Researcher: The target is PreQ(1) synthase from an Alphaproteobacteria bacterium: MDFLQRRGYLAVSPNPDPAKEYVATIEGKMDTGKIDVALRYVPDRDILDPGSFAAYLDVLGGMAWDSLEKAAVTIIDDINNEVVPRWARVVLSTKEGGTGYRHSVLLEDRQPKWANPALINRLKLH

The starting minibinder is: QFLILNIQDMTDEEWELFKKYKYIQDEKLAKIYKEEGGPTEESYKIRVELFEKFRKELKELQQ

Predicted complex (target, then binder):
Amino acid sequence: MDFLQRRGYLAVSPNPDPAKEYVATIEGKMDTGKIDVALRYVPDRDILDPGSFAAYLDVLGGMAWDSLEKAAVTIIDDINNEVVPRWARVVLSTKEGGTGYRHSVLLEDRQPKWANPALINRLKLH
Amino acid sequence: QFLILNIQDMTDEEWELFKKYKYIQDEKLAKIYKEEGGPTEESYKIRVELFEKFRKELKELQQ
């Protein structure tokens, strides 16, 4: 499956109020539930349909990934290209089921001319 | 792995070109996604066509 095929699963619609800066959060799973995925983003023109993100993660989980890091890079790149958010953070983590460790990857990106540190700092409270 | 667009590295002209094709793509796909509930062979062909046009115009812009 090429990148145009996988990105096709990400469905967007107009942001109801682009003048407001808010964080949307979508949490899902991939790789038959072995990987937890948390997406947080500040919408610009468009918002991501949560059901489409779930379908997208199902498609990604069917692919062979060399590492959790490579999957995380792929996801944030696809989000940047299809949702085009002002700011986005993707966290992938493996479940701690019997392996004795947990593995997490956090990636964050933003449009260069955008900043809202007060908003982003509030995410640490919840 | 080409044309992973790093928004931070785009010039203003490249950014406007990216937005032009992103907006055309969203307009063309909206009805398909609403009626079909997801991607189709038609939506994929539209993405390929627009990506190739974007890539050609991007090369011209960067020369």
């Amino acid at each position: 499956m090429d990148f145009l095929q996988r990105r096709g699963y990400l469905a967007v619609s107009p942001n109801p109020d682009p003048a407001k800066e808010y964080v949307a959060t979508i949490e899902g799973k991939m790789d038959t539930g072995k990987i937890d995925v948390a997406l947080r983003y500040v919408p610009d023109r468009d918002i991501l349909d949560p059901g489409s993100f779930a379908a997208y993660l199902d498609v990604l989980g069917g692919m062979a990934w060399d590492s959790l890091e490579k999957a995380a890079v792929t996801i944030i790149d696809d989000i940047n290209n299809e949702v085009v958010p002002r700011w986005a953070r993707v966290v992938l983590s493996t479940k701690e089921g019997g392996t004795g460790y947990r593995h997490s990857v956090l990636l964050e990106d933003r449009q260069p001319k955008w900043a809202n540190p007060a908003l982003i700092n509030r995410l640490k409270l919840h | 792995q080409f044309l992973i667009l790093n928004i931070q590295d785009m010039t203003d002209e490249e950014w406007e070109l990216f937005k032009k094709y992103k907006y055309i793509q969203d307009e063309k796909l909206a009805k398909i996604y609403k009626e079909e509930g997801g991607p189709t062979e038609e939506s994929y062909k539209i993405r390929v066509e627009l990506f190739e046009k974007f890539r050609k115009e991007l090369k011209e812009l960067q020369q």

Modeller: All structures and changes in binding here are computed, and none is confirmed by experiment.

Researcher: What does L5G+F18I do? Binder L5, in the opening loop, grazes target N81, and F18 in helix 1 rests against target N81 and V84.

Modeller: It is predicted to weaken binding, so the start remains the working design. Neither new residue keeps a steady contact, although the loop gains others. Both smaller residues probably fall short of the surface.

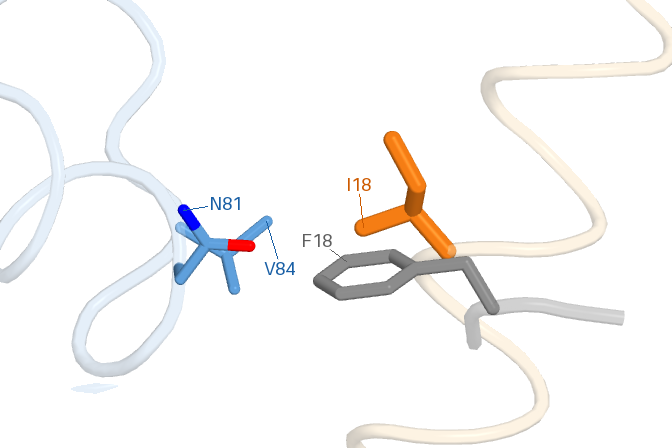
F18I near target N81 and V84, with the old side chain gray, the new one orange and target residues blue. The close-ups each come from a single predicted structure, whose polar contacts are dashed; some don't hold up in repeat predictions, and the text doesn't count them.

Researcher: And I7F+F51H? Loop residue I7 touches target N80, while F51 in helix 2 meets target F3 and L4.

Modeller: Predicted affinity rises, and this becomes the working design. F7 keeps target N80, adds V84 and hydrogen-bonds through its backbone to D109, while H51 retains the old partners. The ring at 7 may fill the site better, but neither swap is tested alone.

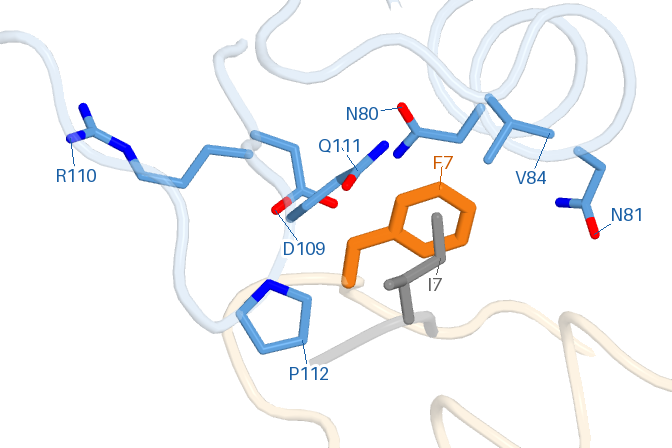
I7F among target N80, V84 and D109.

Researcher: What about Q1L+Q25D? Terminal Q1 skims target F3, and Q25 in helix 1 now hardly reaches target E82.

Modeller: That variant comes out behind in the prediction and is dropped. Neither replacement holds a contact, and binder W15 leaves target V84. Aspartate may be unwelcome near the target's acidic E82.

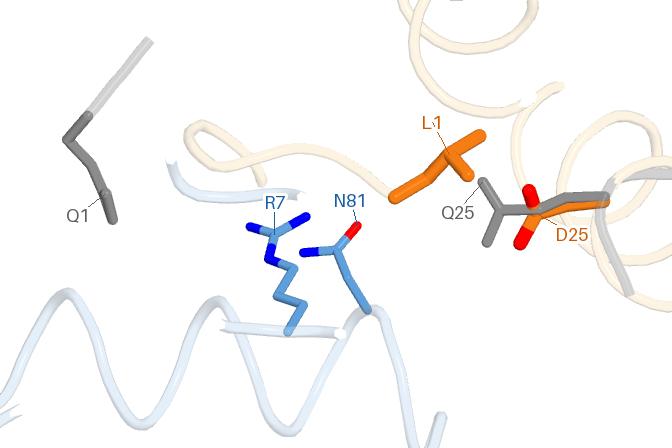
Q1L+Q25D near target R7 and N81, with the old binder overlaid on the new pose.

Researcher: How does F18H+Y44T fare? F18 covers target N81 and V84, while Y44 in helix 2 lies against target D2, L4 and Q5, hydrogen-bonding to D2.

Modeller: Predicted affinity falls sharply, so neither swap stays. H18 hydrogen-bonds to target N81 and still meets V84, but T44 keeps only target Q5. Threonine probably cannot replace tyrosine's broad ring and far-reaching hydroxyl.

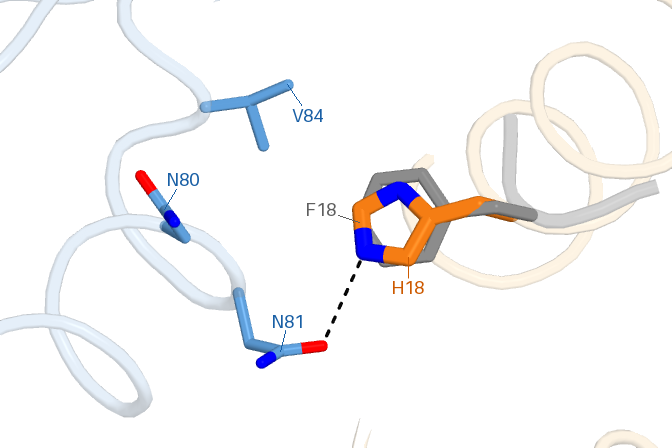
F18H beside target N80, N81 and V84.

Researcher: What happens with F2W+R47N? Loop residue F2 touches target F3. R47 in helix 2 leans on target L4 and forms a salt bridge with E82.

Modeller: The pair is expected to reduce affinity and is set aside. W2 has no stable partner, and N47 just brushes target L4. Binder K22 picks up a salt bridge to target E82, apparently without making up the losses.

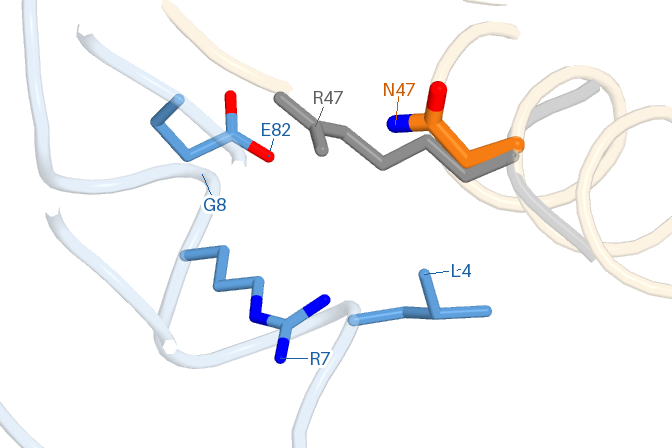
R47N with target L4, R7, G8 and E82.

Researcher: And F2K+F18H, replacing the rings that sit on target F3 and on target N81 and V84?

Modeller: Binding is predicted to weaken, so both phenylalanines stay. K2 makes no lasting contact, and H18 bonds to target N81 but loses V84, suggesting that a hydrogen bond poorly replaces nonpolar packing here. The steeper fall with F18H+Y44T hints that binder Y44 matters too.

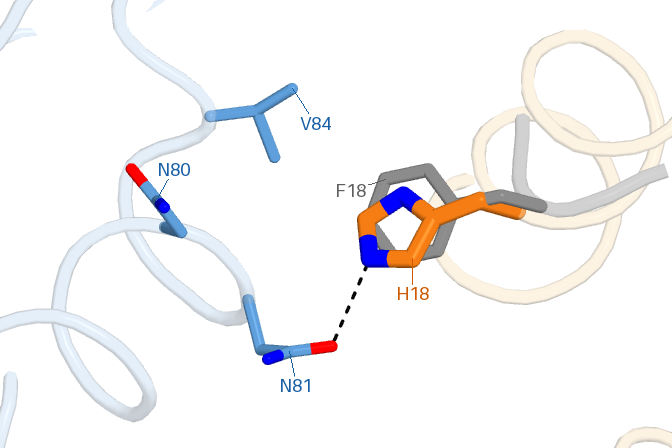
F18H near target N80, N81 and V84.

Researcher: What of F7L+R47A? Binder F7 contacts target N80, V84 and D109, and R47 meets target L4 and E82.

Modeller: It comes out far behind in the prediction and is discarded. L7 keeps target N80 and the backbone bond to D109, trading V84 for Q111. A47 loses the salt bridge and most of its packing. Losing both ring and charge plausibly explains the drop.

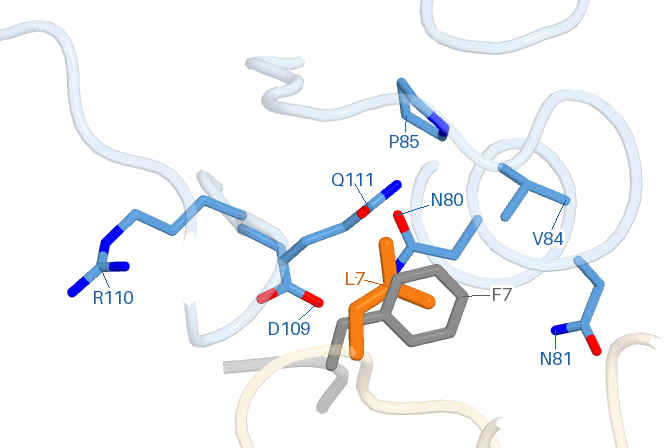
F7L amid target N80, V84, D109 and Q111.

Researcher: How about G38R+P39L, in the loop between the helices? G38 has no steady partner, and P39 only grazes target G8.

Modeller: This is expected to enhance affinity, and both swaps join the working design. R38 hydrogen-bonds to the backbone of target G8 and L10 and rests on A11, while L39 covers target G8 and Y9. The longer side chains seem to bridge a gap, with arginine donating hydrogen bonds to exposed carbonyls.

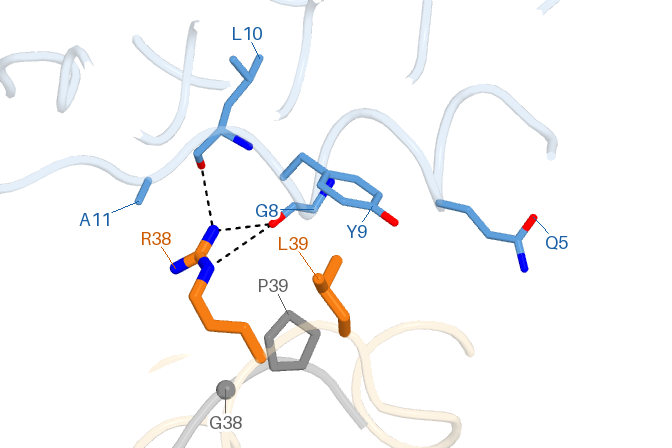
G38R+P39L alongside target G8, Y9, L10 and A11.

Researcher: What does D12E+F18Q do in helix 1? D12 forms a salt bridge with target K113, and F18 still sits on target N81 and V84.

Modeller: Predicted affinity falls, and the working design stands. E12 keeps the bridge, but Q18 loses target V84. The binder also shifts, rearranging its opening loop's contacts. Position 18 again appears to suit a large nonpolar ring.

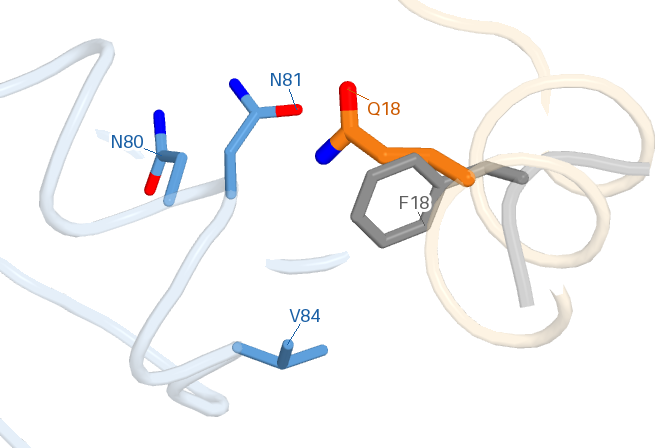
F18Q next to target N80, N81 and V84.

Researcher: And N6P+M10Q? These loop residues lightly touch target D109 and P112, respectively.

Modeller: The variant is predicted to weaken binding and is not kept. Both light contacts persist, while binder K22 loses a hydrogen bond to the backbone of target N81. The contacts explain little here, though proline might constrain the loop unfavorably.

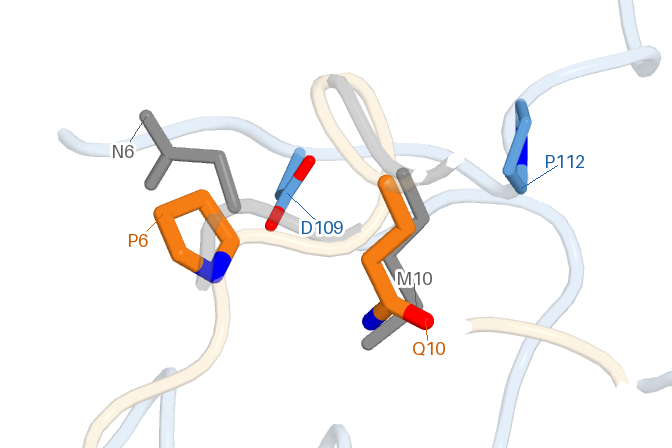
N6P+M10Q with target D109 and P112.

Researcher: What about Q8S+R47A? Binder Q8, in the loop, bonds through its backbone to target D109 and R110 and lies against R110. Binder R47 now touches target R7 as well as L4 and E82.

Modeller: Predicted affinity falls steeply, so both are rejected. S8 keeps the backbone bonds and adds a bond to target D109, but stops packing against R110. A47 retains only target L4. The lost packing and salt bridge probably outweigh the added bond.

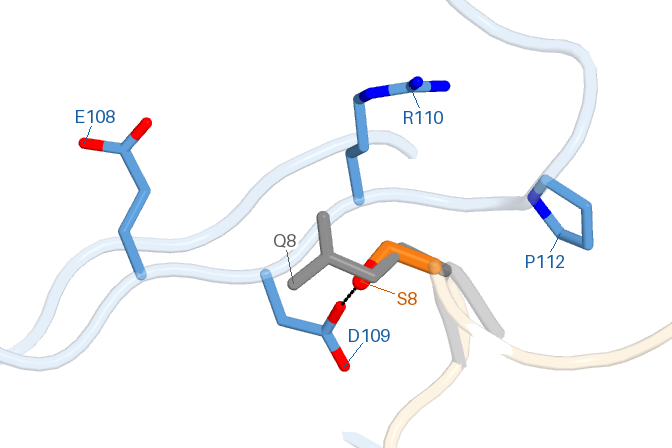
Q8S beside target E108, D109, R110 and P112.

Researcher: How does F7S+R47V compare? Binder F7 now rests on target N80 with its backbone bonded to D109, and R47 holds target L4, R7 and E82.

Modeller: It is expected to reduce affinity greatly and is not carried forward. S7 adds hydrogen bonds to target D109 and R110, while V47 keeps only target L4. Valine cannot pair with a carboxylate, and serine's bonds apparently do not compensate.

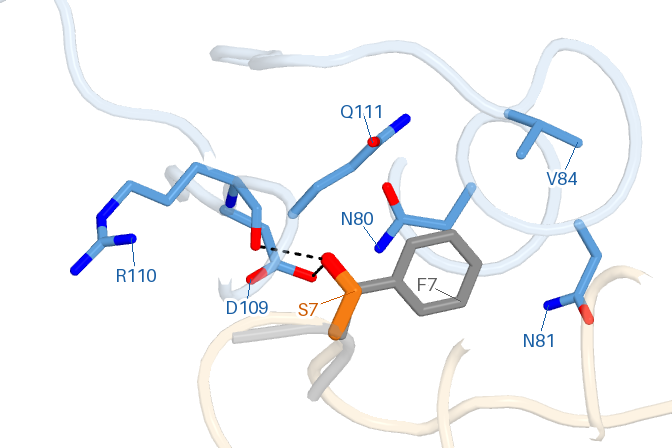
F7S among target N80, D109 and R110.

Researcher: And F7I+Q8M, where the binder's loop lies against target N80 and R110 and bonds to D109 and R110?

Modeller: That lands far behind in the prediction, leaving the working design unchanged. Both positions keep their contacts, and binder K22 loses its bond to target N81, which hardly explains so large a drop. Since isoleucine is the starting residue at 7, the result fits a preference for phenylalanine, though methionine may contribute.

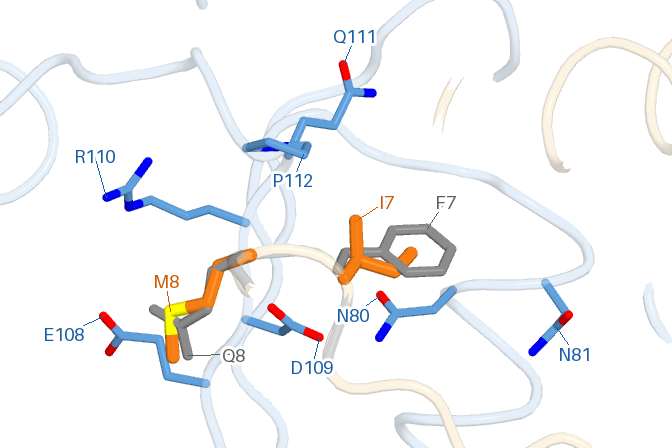
F7I+Q8M near target N80, D109 and R110.

Researcher: What comes of N6S+L61I? N6 skims target D109, and L61 in helix 2 has no steady target contact.

Modeller: Predicted affinity is about the same, and the swaps are not adopted. S6 and I61 stay similarly peripheral, which probably explains the tolerance, although binder W15 slips off target V84.

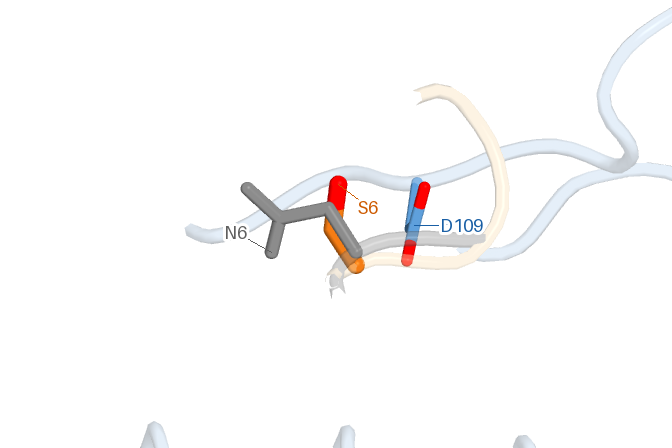
N6S beside target D109.

Researcher: And Y23R+E36K in helix 1? Y23 leans on target R45, while E36 has no regular partner.

Modeller: The prediction is essentially level, so the working design stays. Neither new residue engages the target, suggesting that the tyrosine's contact is dispensable.

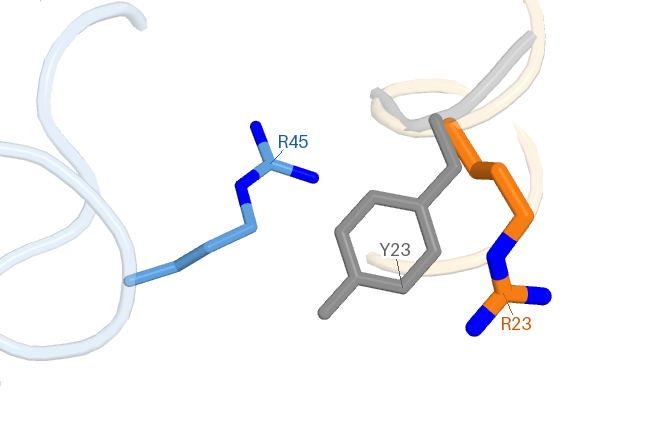
Y23R near target R45.

Researcher: What does R38E+R47N do? Binder R38 holds target G8, L10 and A11, and R47 meets target L4, R7 and E82.

Modeller: It is predicted to weaken binding markedly and is dropped. E38 loses its hold, and N47 keeps only target L4. Glutamate cannot donate arginine's hydrogen bonds, which probably compounds the missing salt bridge.

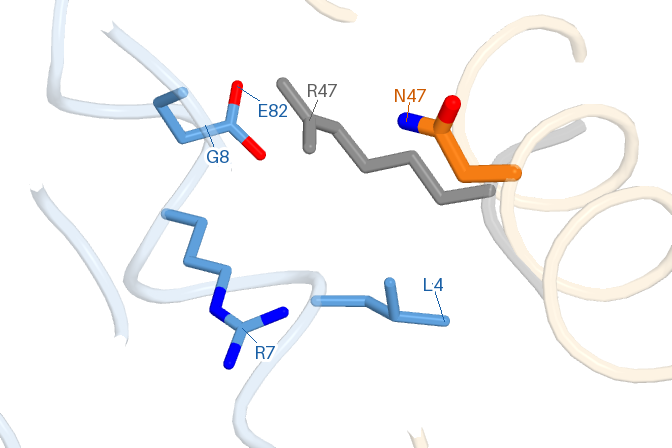
R47N amid target L4, R7, G8 and E82.

Researcher: Which design is best overall?

Modeller: The one carrying I7F+G38R+P39L+F51H, predicted to bind far more strongly than the start: QFLILNFQDMTDEEWELFKKYKYIQDEKLAKIYKEEGRLTEESYKIRVELHEKFRKELKELQQ

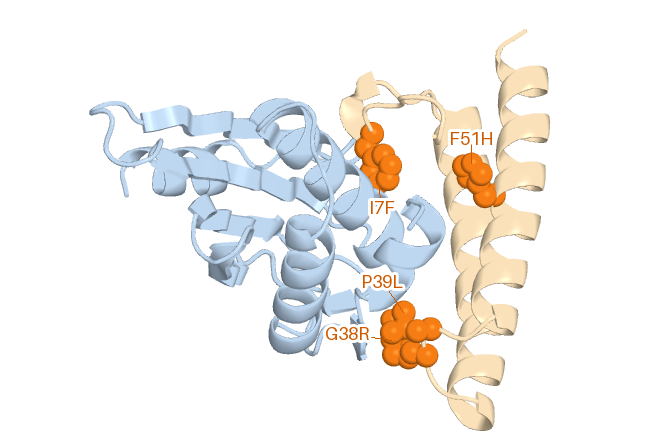
The final complex, with the target pale blue, the binder pale orange and side chains that differ from the start as orange spheres.

Researcher: So what does this target want from a binder?

Modeller: The swaps come in pairs, so individual roles are inferred. The predictions favor phenylalanines at binder positions 7 and 18, against target N80, N81 and V84, with binder Q8 on target R110 and the loop backbone bonded to D109 and R110. They favor arginine at 47 to pair with target E82, and tyrosine at 44 across target D2, L4 and Q5. Between the helices, they prefer arginine at 38 to bond with the target's backbone and leucine at 39 to cover target G8 and Y9.

Binder positions 23, 36 and 61 look tolerant. The predictions argue against shortening either arginine or trading the rings at 7, 18 and 44 for smaller or more polar side chains, even when a new hydrogen bond appears.